The target is a tail completion protein from an unclassified Caudoviricetes phage, or possibly one domain of it: MDRRLALHEKLLEILGSDKVYYQPLPSFKLSYPCIVYERHPGDPMYADNLKYIKANRFQVTLIARHPEDPTRTKIEDLLFSRHESRLVADNLYHDIFDVYY

The starting design is a 64-residue minibinder: NRRIDRLERMLDRPPRDKGRLRRALAVVVREVYPERSPKFQRALVRGAAQDRELARLLLARARQ

Here is the predicted structure of the unmutated complex.
Amino acid sequence: MDRRLALHEKLLEILGSDKVYYQPLPSFKLSYPCIVYERHPGDPMYADNLKYIKANRFQVTLIARHPEDPTRTKIEDLLFSRHESRLVADNLYHDIFDVYY
Amino acid sequence: NRRIDRLERMLDRPPRDKGRLRRALAVVVREVYPERSPKFQRALVRGAAQDRELARLLLARARQ
């Protein structure tokens, strides 16, 4: 199964709505909570031992109105997920994750 | 598969009626993911209708 399709399915399950977007155009109007994701610019696999898994690297961003939106922990619970940072802008919480899938 | 070939052509030249694309995708999603809830299936259809690469990945899965 293609890894992007597989990740998209998983993010839909995690979020529980259709608001999962791959590389949306800047003009696309988002509604919240939503997940946006893109391929990470780093090349093949994250470092070290991940070469054997042949996972693809993605940046996944949860954008939510609530600081404790439960989606955050569900993304953190993915096997190869690391929370990179949180940005707050326009009363929206952006949680950025590095995900290998 | 004639249905999948037609749908692939729709992705190359999207119809003005986006309902037509969504209905075609819904048939494929129901075939590939019959065990998933209707809510999940609709979410995937909506995503694929606005994401051409996702739609093509879905069609590739359906050909298997």

The site centers on a target helix bearing Arg4, Leu5, His8, Glu9, Leu12 and Glu13. Nearby are Asp2, Asp18 and Phe28 in loops, and Tyr22 and Arg39 in strands. The binder approaches with its third and fourth helices and adjoining loops.

All structures and effects on binding here are computed from a predicted interface, not measured. Each mutant is made from, and compared with, the best design so far.

## Mutant 1

Together, p.Tyr33Lys and p.Lys39Arg give a large predicted loss. The binder's loop residue Tyr33 packs against and hydrogen-bonds to target Glu9, while its Lys39, in helix 3, hydrogen-bonds to the backbone of target Gly16. The mutant cannot be placed reliably, and neither substitution can be blamed individually.

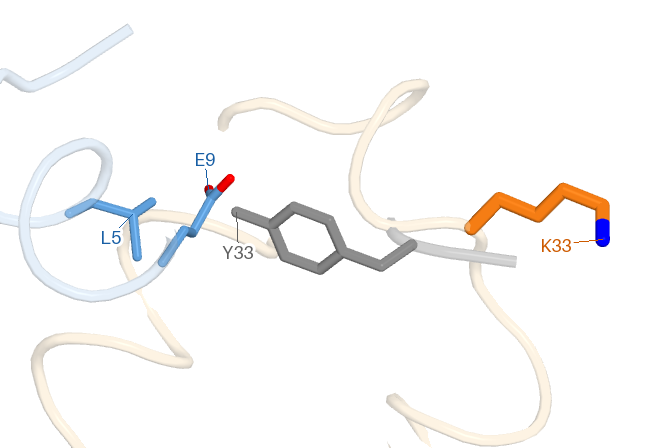
p.Tyr33Lys overlaid on the earlier pose, with the old side chain gray, the new one orange and target Leu5 and Glu9 blue. Here and below, any dashes link polar atoms that lie close in one sampled model; the text counts only contacts that most of the models share.

## Mutant 2

With p.Arg36His, the modelled interaction gets weaker. The binder's loop residue Arg36 forms salt bridges with target Glu9 and Glu13. Histidine is shorter and mostly neutral, so it probably cannot replace them, though the mutant's position is uncertain.

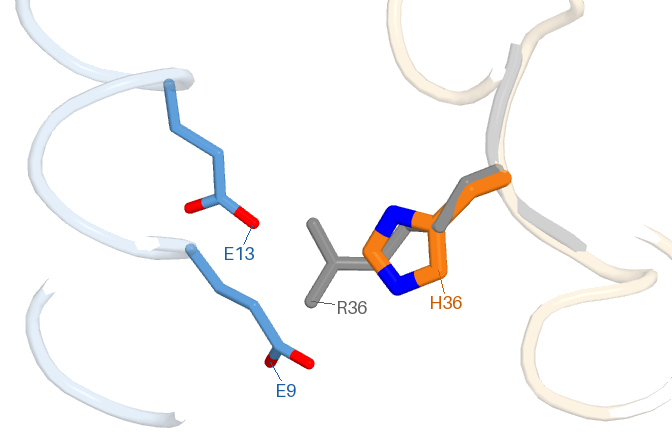
p.Arg36His beside target Glu9 and Glu13.

## Mutant 3

In helix 4, p.Leu57Met is computed to be unfavorable. Binder Leu57 rests against target Asp2, Arg4 and Leu5. Methionine is also hydrophobic, but longer and more flexible, which may suit this spot less well. No dependable pose emerges.

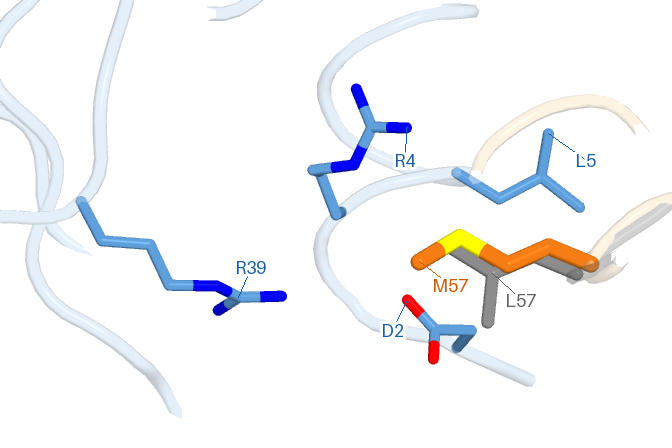
p.Leu57Met with target Asp2, Arg4, Leu5 and Arg39.

## Mutant 4

Combining p.Tyr33Lys with p.Asp51Ala makes the modelled interaction much weaker. Besides replacing the tyrosine that meets target Glu9, it removes the charge that lets the binder's loop residue Asp51 pair with target Arg4. Either could account for the poorly defined complex.

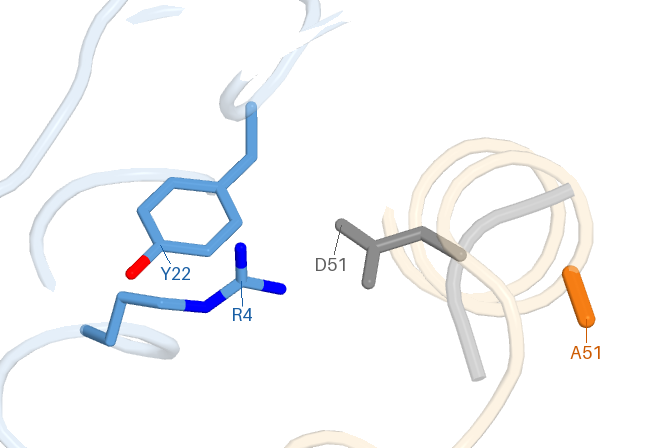
p.Asp51Ala overlaid on the earlier pose, near target Arg4 and Tyr22.

## Mutant 5

A large predicted loss follows p.Lys39Leu and p.Leu57Arg. Leucine at binder position 39 cannot offer a side-chain hydrogen bond to target Gly16, and arginine at 57 would bring positive charge near target Arg4. Both are plausible costs, but there is no trustworthy pose to check them against.

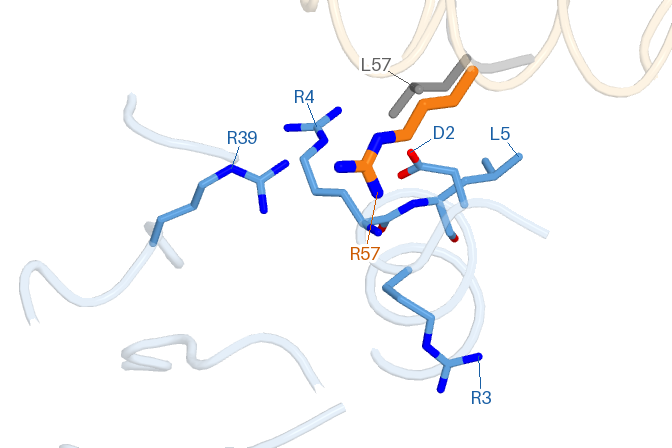
p.Leu57Arg overlaid on the earlier pose, with target Asp2, Arg3, Arg4, Leu5 and Arg39.

## Mutant 6

The pair p.Tyr33Arg and p.Arg36His is computed to be strongly favorable, and becomes the best design so far. Binder Arg33 lies against target Glu9, as tyrosine did, and now forms a salt bridge with it. Binder His36 hydrogen-bonds to the same glutamate, replacing Arg36's bridges to target Glu9 and Glu13.

Elsewhere, binder Leu58 gains contact with target Leu5, binder Leu44 shifts from target Leu12 to Glu9, and binder Lys39 releases target Gly16.

Since p.Arg36His alone is unfavorable, Arg33 makes the difference in that background, perhaps by taking over the pairing with target Glu9. Charge may not be everything, because both Lys33 mutants fare badly, albeit alongside other substitutions.

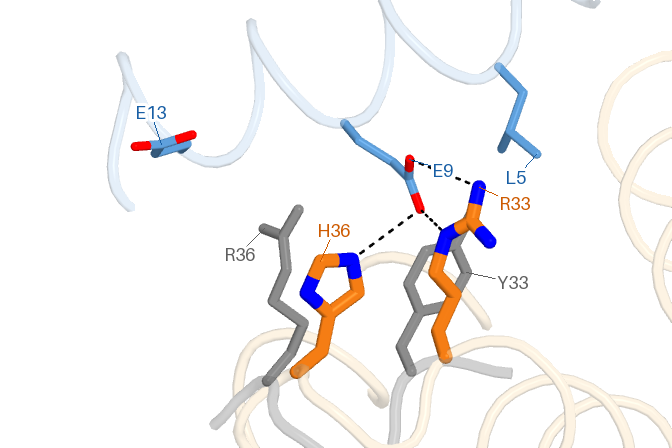
p.Tyr33Arg and p.Arg36His with target Leu5, Glu9 and Glu13.

## Mutant 7

With p.Leu54Val, the modelled interaction becomes far weaker. Binder Leu54, in helix 4, nestles among target Arg4, Leu5 and His8. Valine is one carbon shorter and may not reach them all, although the mutant's placement is unresolved.

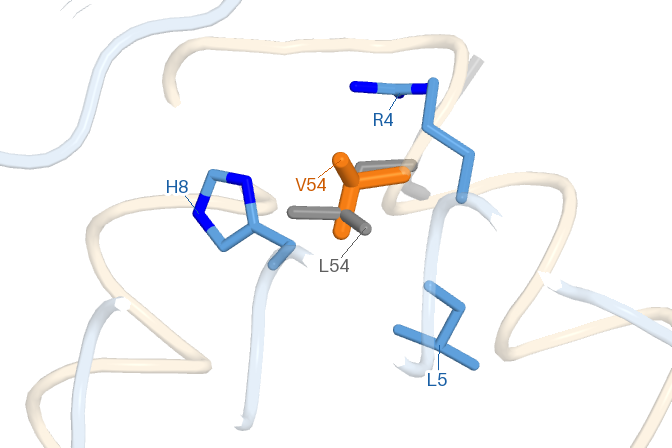
p.Leu54Val facing target Arg4, Leu5 and His8.

## Mutant 8

The substitution p.Leu57Tyr brings a large predicted loss. Where binder Leu57 fits against target Asp2, Arg4 and Leu5, a broad aromatic ring may be too bulky. The prediction settles on no clear arrangement.

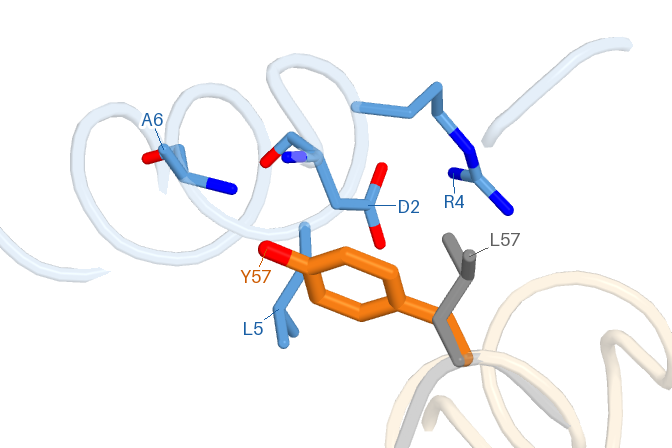
p.Leu57Tyr overlaid on the earlier pose, with target Asp2, Arg4, Leu5 and Ala6.

## Mutant 9

The substitution p.Leu57Ile yields a predicted gain and joins Arg33 and His36 in the best design so far. Binder Ile57 keeps contact with target Asp2 and Leu5 but leaves Arg4. Meanwhile, binder Gln50 meets target Phe28, and binder Glu53 gains packing and a hydrogen bond with target Tyr22.

Isoleucine matches leucine in size but branches nearer the backbone, which may let the helix settle differently. Given the results with methionine and tyrosine, this position seems to prefer a compact, branched hydrophobe.

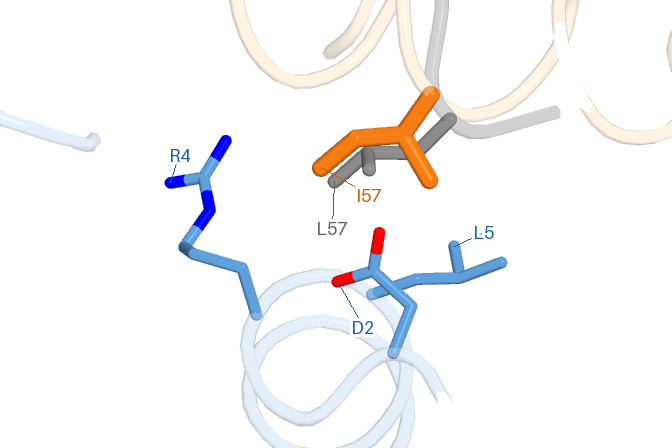
p.Leu57Ile against target Asp2, Arg4 and Leu5.

## Mutant 10

The modelled interaction weakens with p.Glu53Asp. Binder Glu53, in helix 4, engages target Tyr22 and forms a salt bridge with target Arg39. Aspartate keeps the charge but only grazes target Arg4 and Tyr22, suggesting that glutamate's extra reach matters.

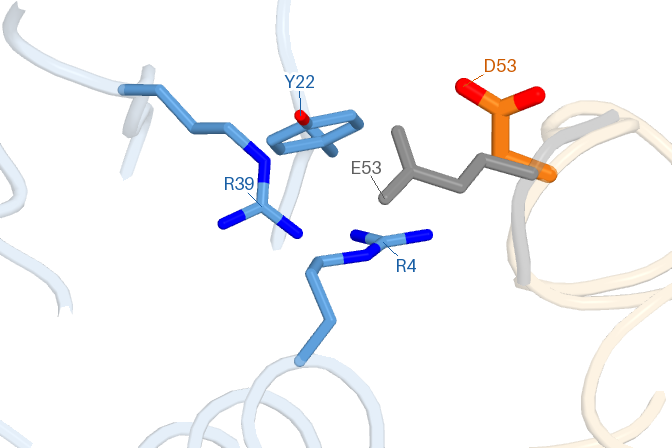
p.Glu53Asp near target Arg4, Tyr22 and Arg39.

## Mutant 11

Together, p.Gly47Asn and p.Glu53Tyr are computed to be strongly unfavorable. Binder Gly47, in helix 3, just brushes target His8, so asparagine might crowd it. Tyrosine at 53 lacks the charge to pair with target Arg39. The pose is uncertain, and the two effects cannot be separated.

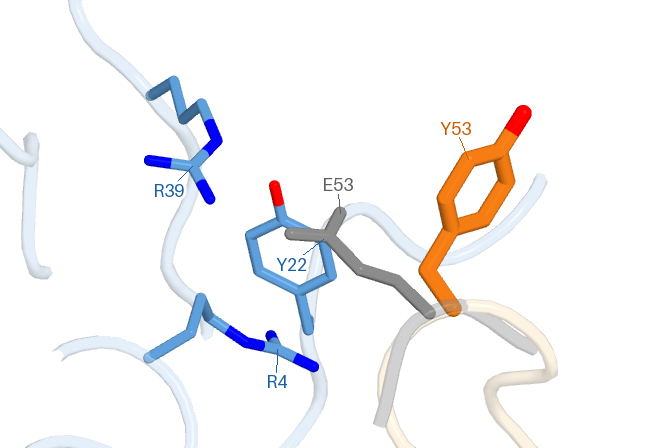
p.Glu53Tyr overlaid on the earlier pose, near target Arg4, Tyr22 and Arg39.

## Mutant 12

Introducing p.Arg33Ile and p.Phe40Glu causes a large predicted loss. Isoleucine cannot keep binder Arg33's salt bridge to target Glu9. Binder Phe40, in helix 3, covers target Glu9, Leu12 and Glu13, so glutamate here would face like charges. Both may contribute, but no convincing complex is obtained.

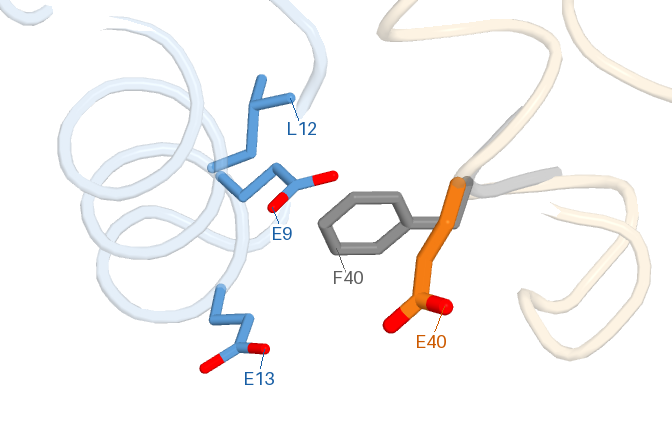
p.Phe40Glu overlaid on the earlier pose, with target Glu9, Leu12 and Glu13.

## Mutant 13

With p.Leu54Phe, the modelled interaction is much weaker. The binder's placement becomes doubtful, possibly because a rigid ring cannot fit where leucine meets target Arg4, Leu5 and His8. As valine also fares badly, size and shape appear to matter beyond hydrophobicity.

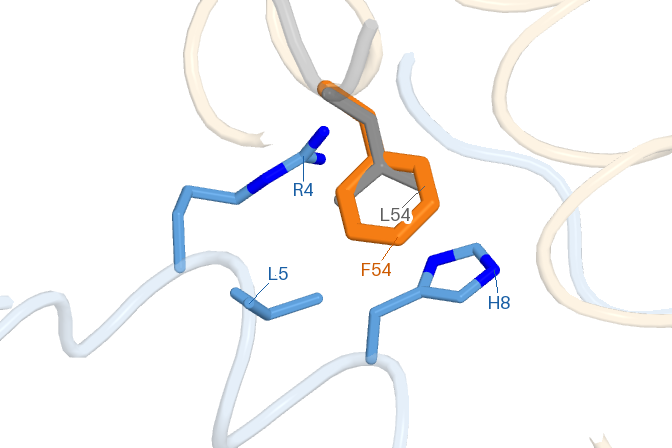
p.Leu54Phe overlaid on the earlier pose, with target Arg4, Leu5 and His8.

## Mutant 14

The combination of p.Arg46Ile and p.Leu54Ala is computed to be very unfavorable. Binder Arg46, in helix 3, lies against target Asp18 and forms a salt bridge that isoleucine cannot make. Alanine at 54 would probably leave a gap beside target Leu5. Their separate effects are unknown, and the pose is unreliable.

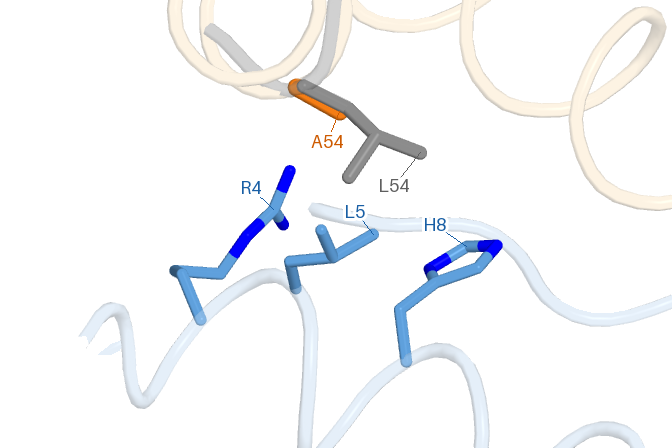
p.Leu54Ala overlaid on the earlier pose, with target Arg4, Leu5 and His8.

## Mutant 15

A large predicted loss accompanies p.Phe40Tyr and p.Ala43Ile. Both enlarge binder side chains that touch target Leu12, with Ala43 also meeting target Asp18. An added hydroxyl or a bulkier neighbor could crowd this patch, but the ill-defined complex does not reveal which.

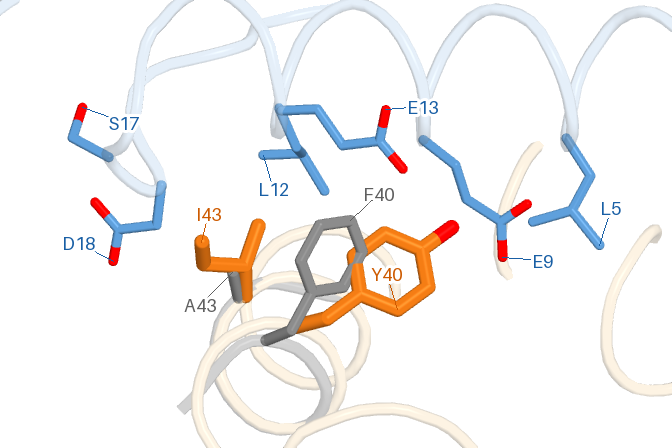
p.Phe40Tyr and p.Ala43Ile overlaid on the earlier pose, with target Leu5, Glu9, Leu12, Glu13, Ser17 and Asp18.

## Mutant 16

With p.His36Ser, the modelled interaction gets weaker. Binder His36 hydrogen-bonds to target Glu9, whereas serine, probably too short, makes no lasting contact with the target. Binder Glu53 also loses its packing against target Tyr22.

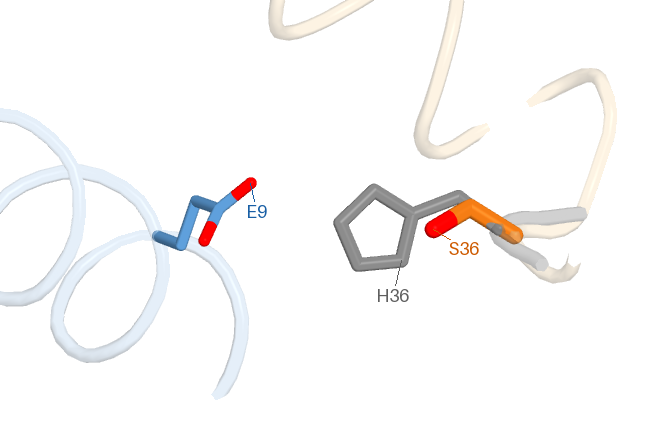
p.His36Ser near target Glu9.

## What the target wants

The best design overall carries p.Tyr33Arg, p.Arg36His and p.Leu57Ile, a large predicted gain over the start, with a confidently modelled interface: NRRIDRLERMLDRPPRDKGRLRRALAVVVREVRPEHSPKFQRALVRGAAQDRELARILLARARQ

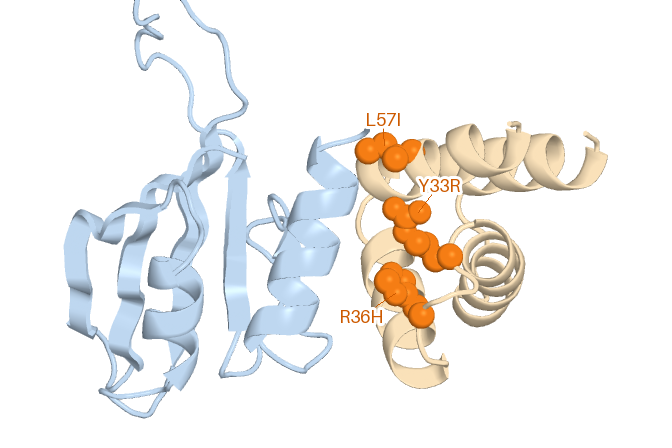
The final complex, with the target pale blue, the binder pale orange and side chains that differ from the start as orange spheres.

The predictions favor polar side chains with the right charge and reach. Binder Arg33 and His36 jointly engage target Glu9, and binder Glu53 spans target Tyr22 and Arg39. Binder Arg46 and Asp51 pair with target Asp18 and Arg4 respectively, though neither is tested alone.

They also favor closely fitted hydrophobes. Binder Leu54 and Ile57, supported by Leu44 and Leu58, surround target Leu5, while binder Phe40 and Ala43 cover target Leu12.

The changes to avoid, by these predictions, are shrinking or enlarging binder Leu54, placing long or aromatic side chains at 57, and shortening Glu53 or His36. Paired substitutions also caution against removing the binder's salt bridges, or adding negative charge or bulk around its Phe40.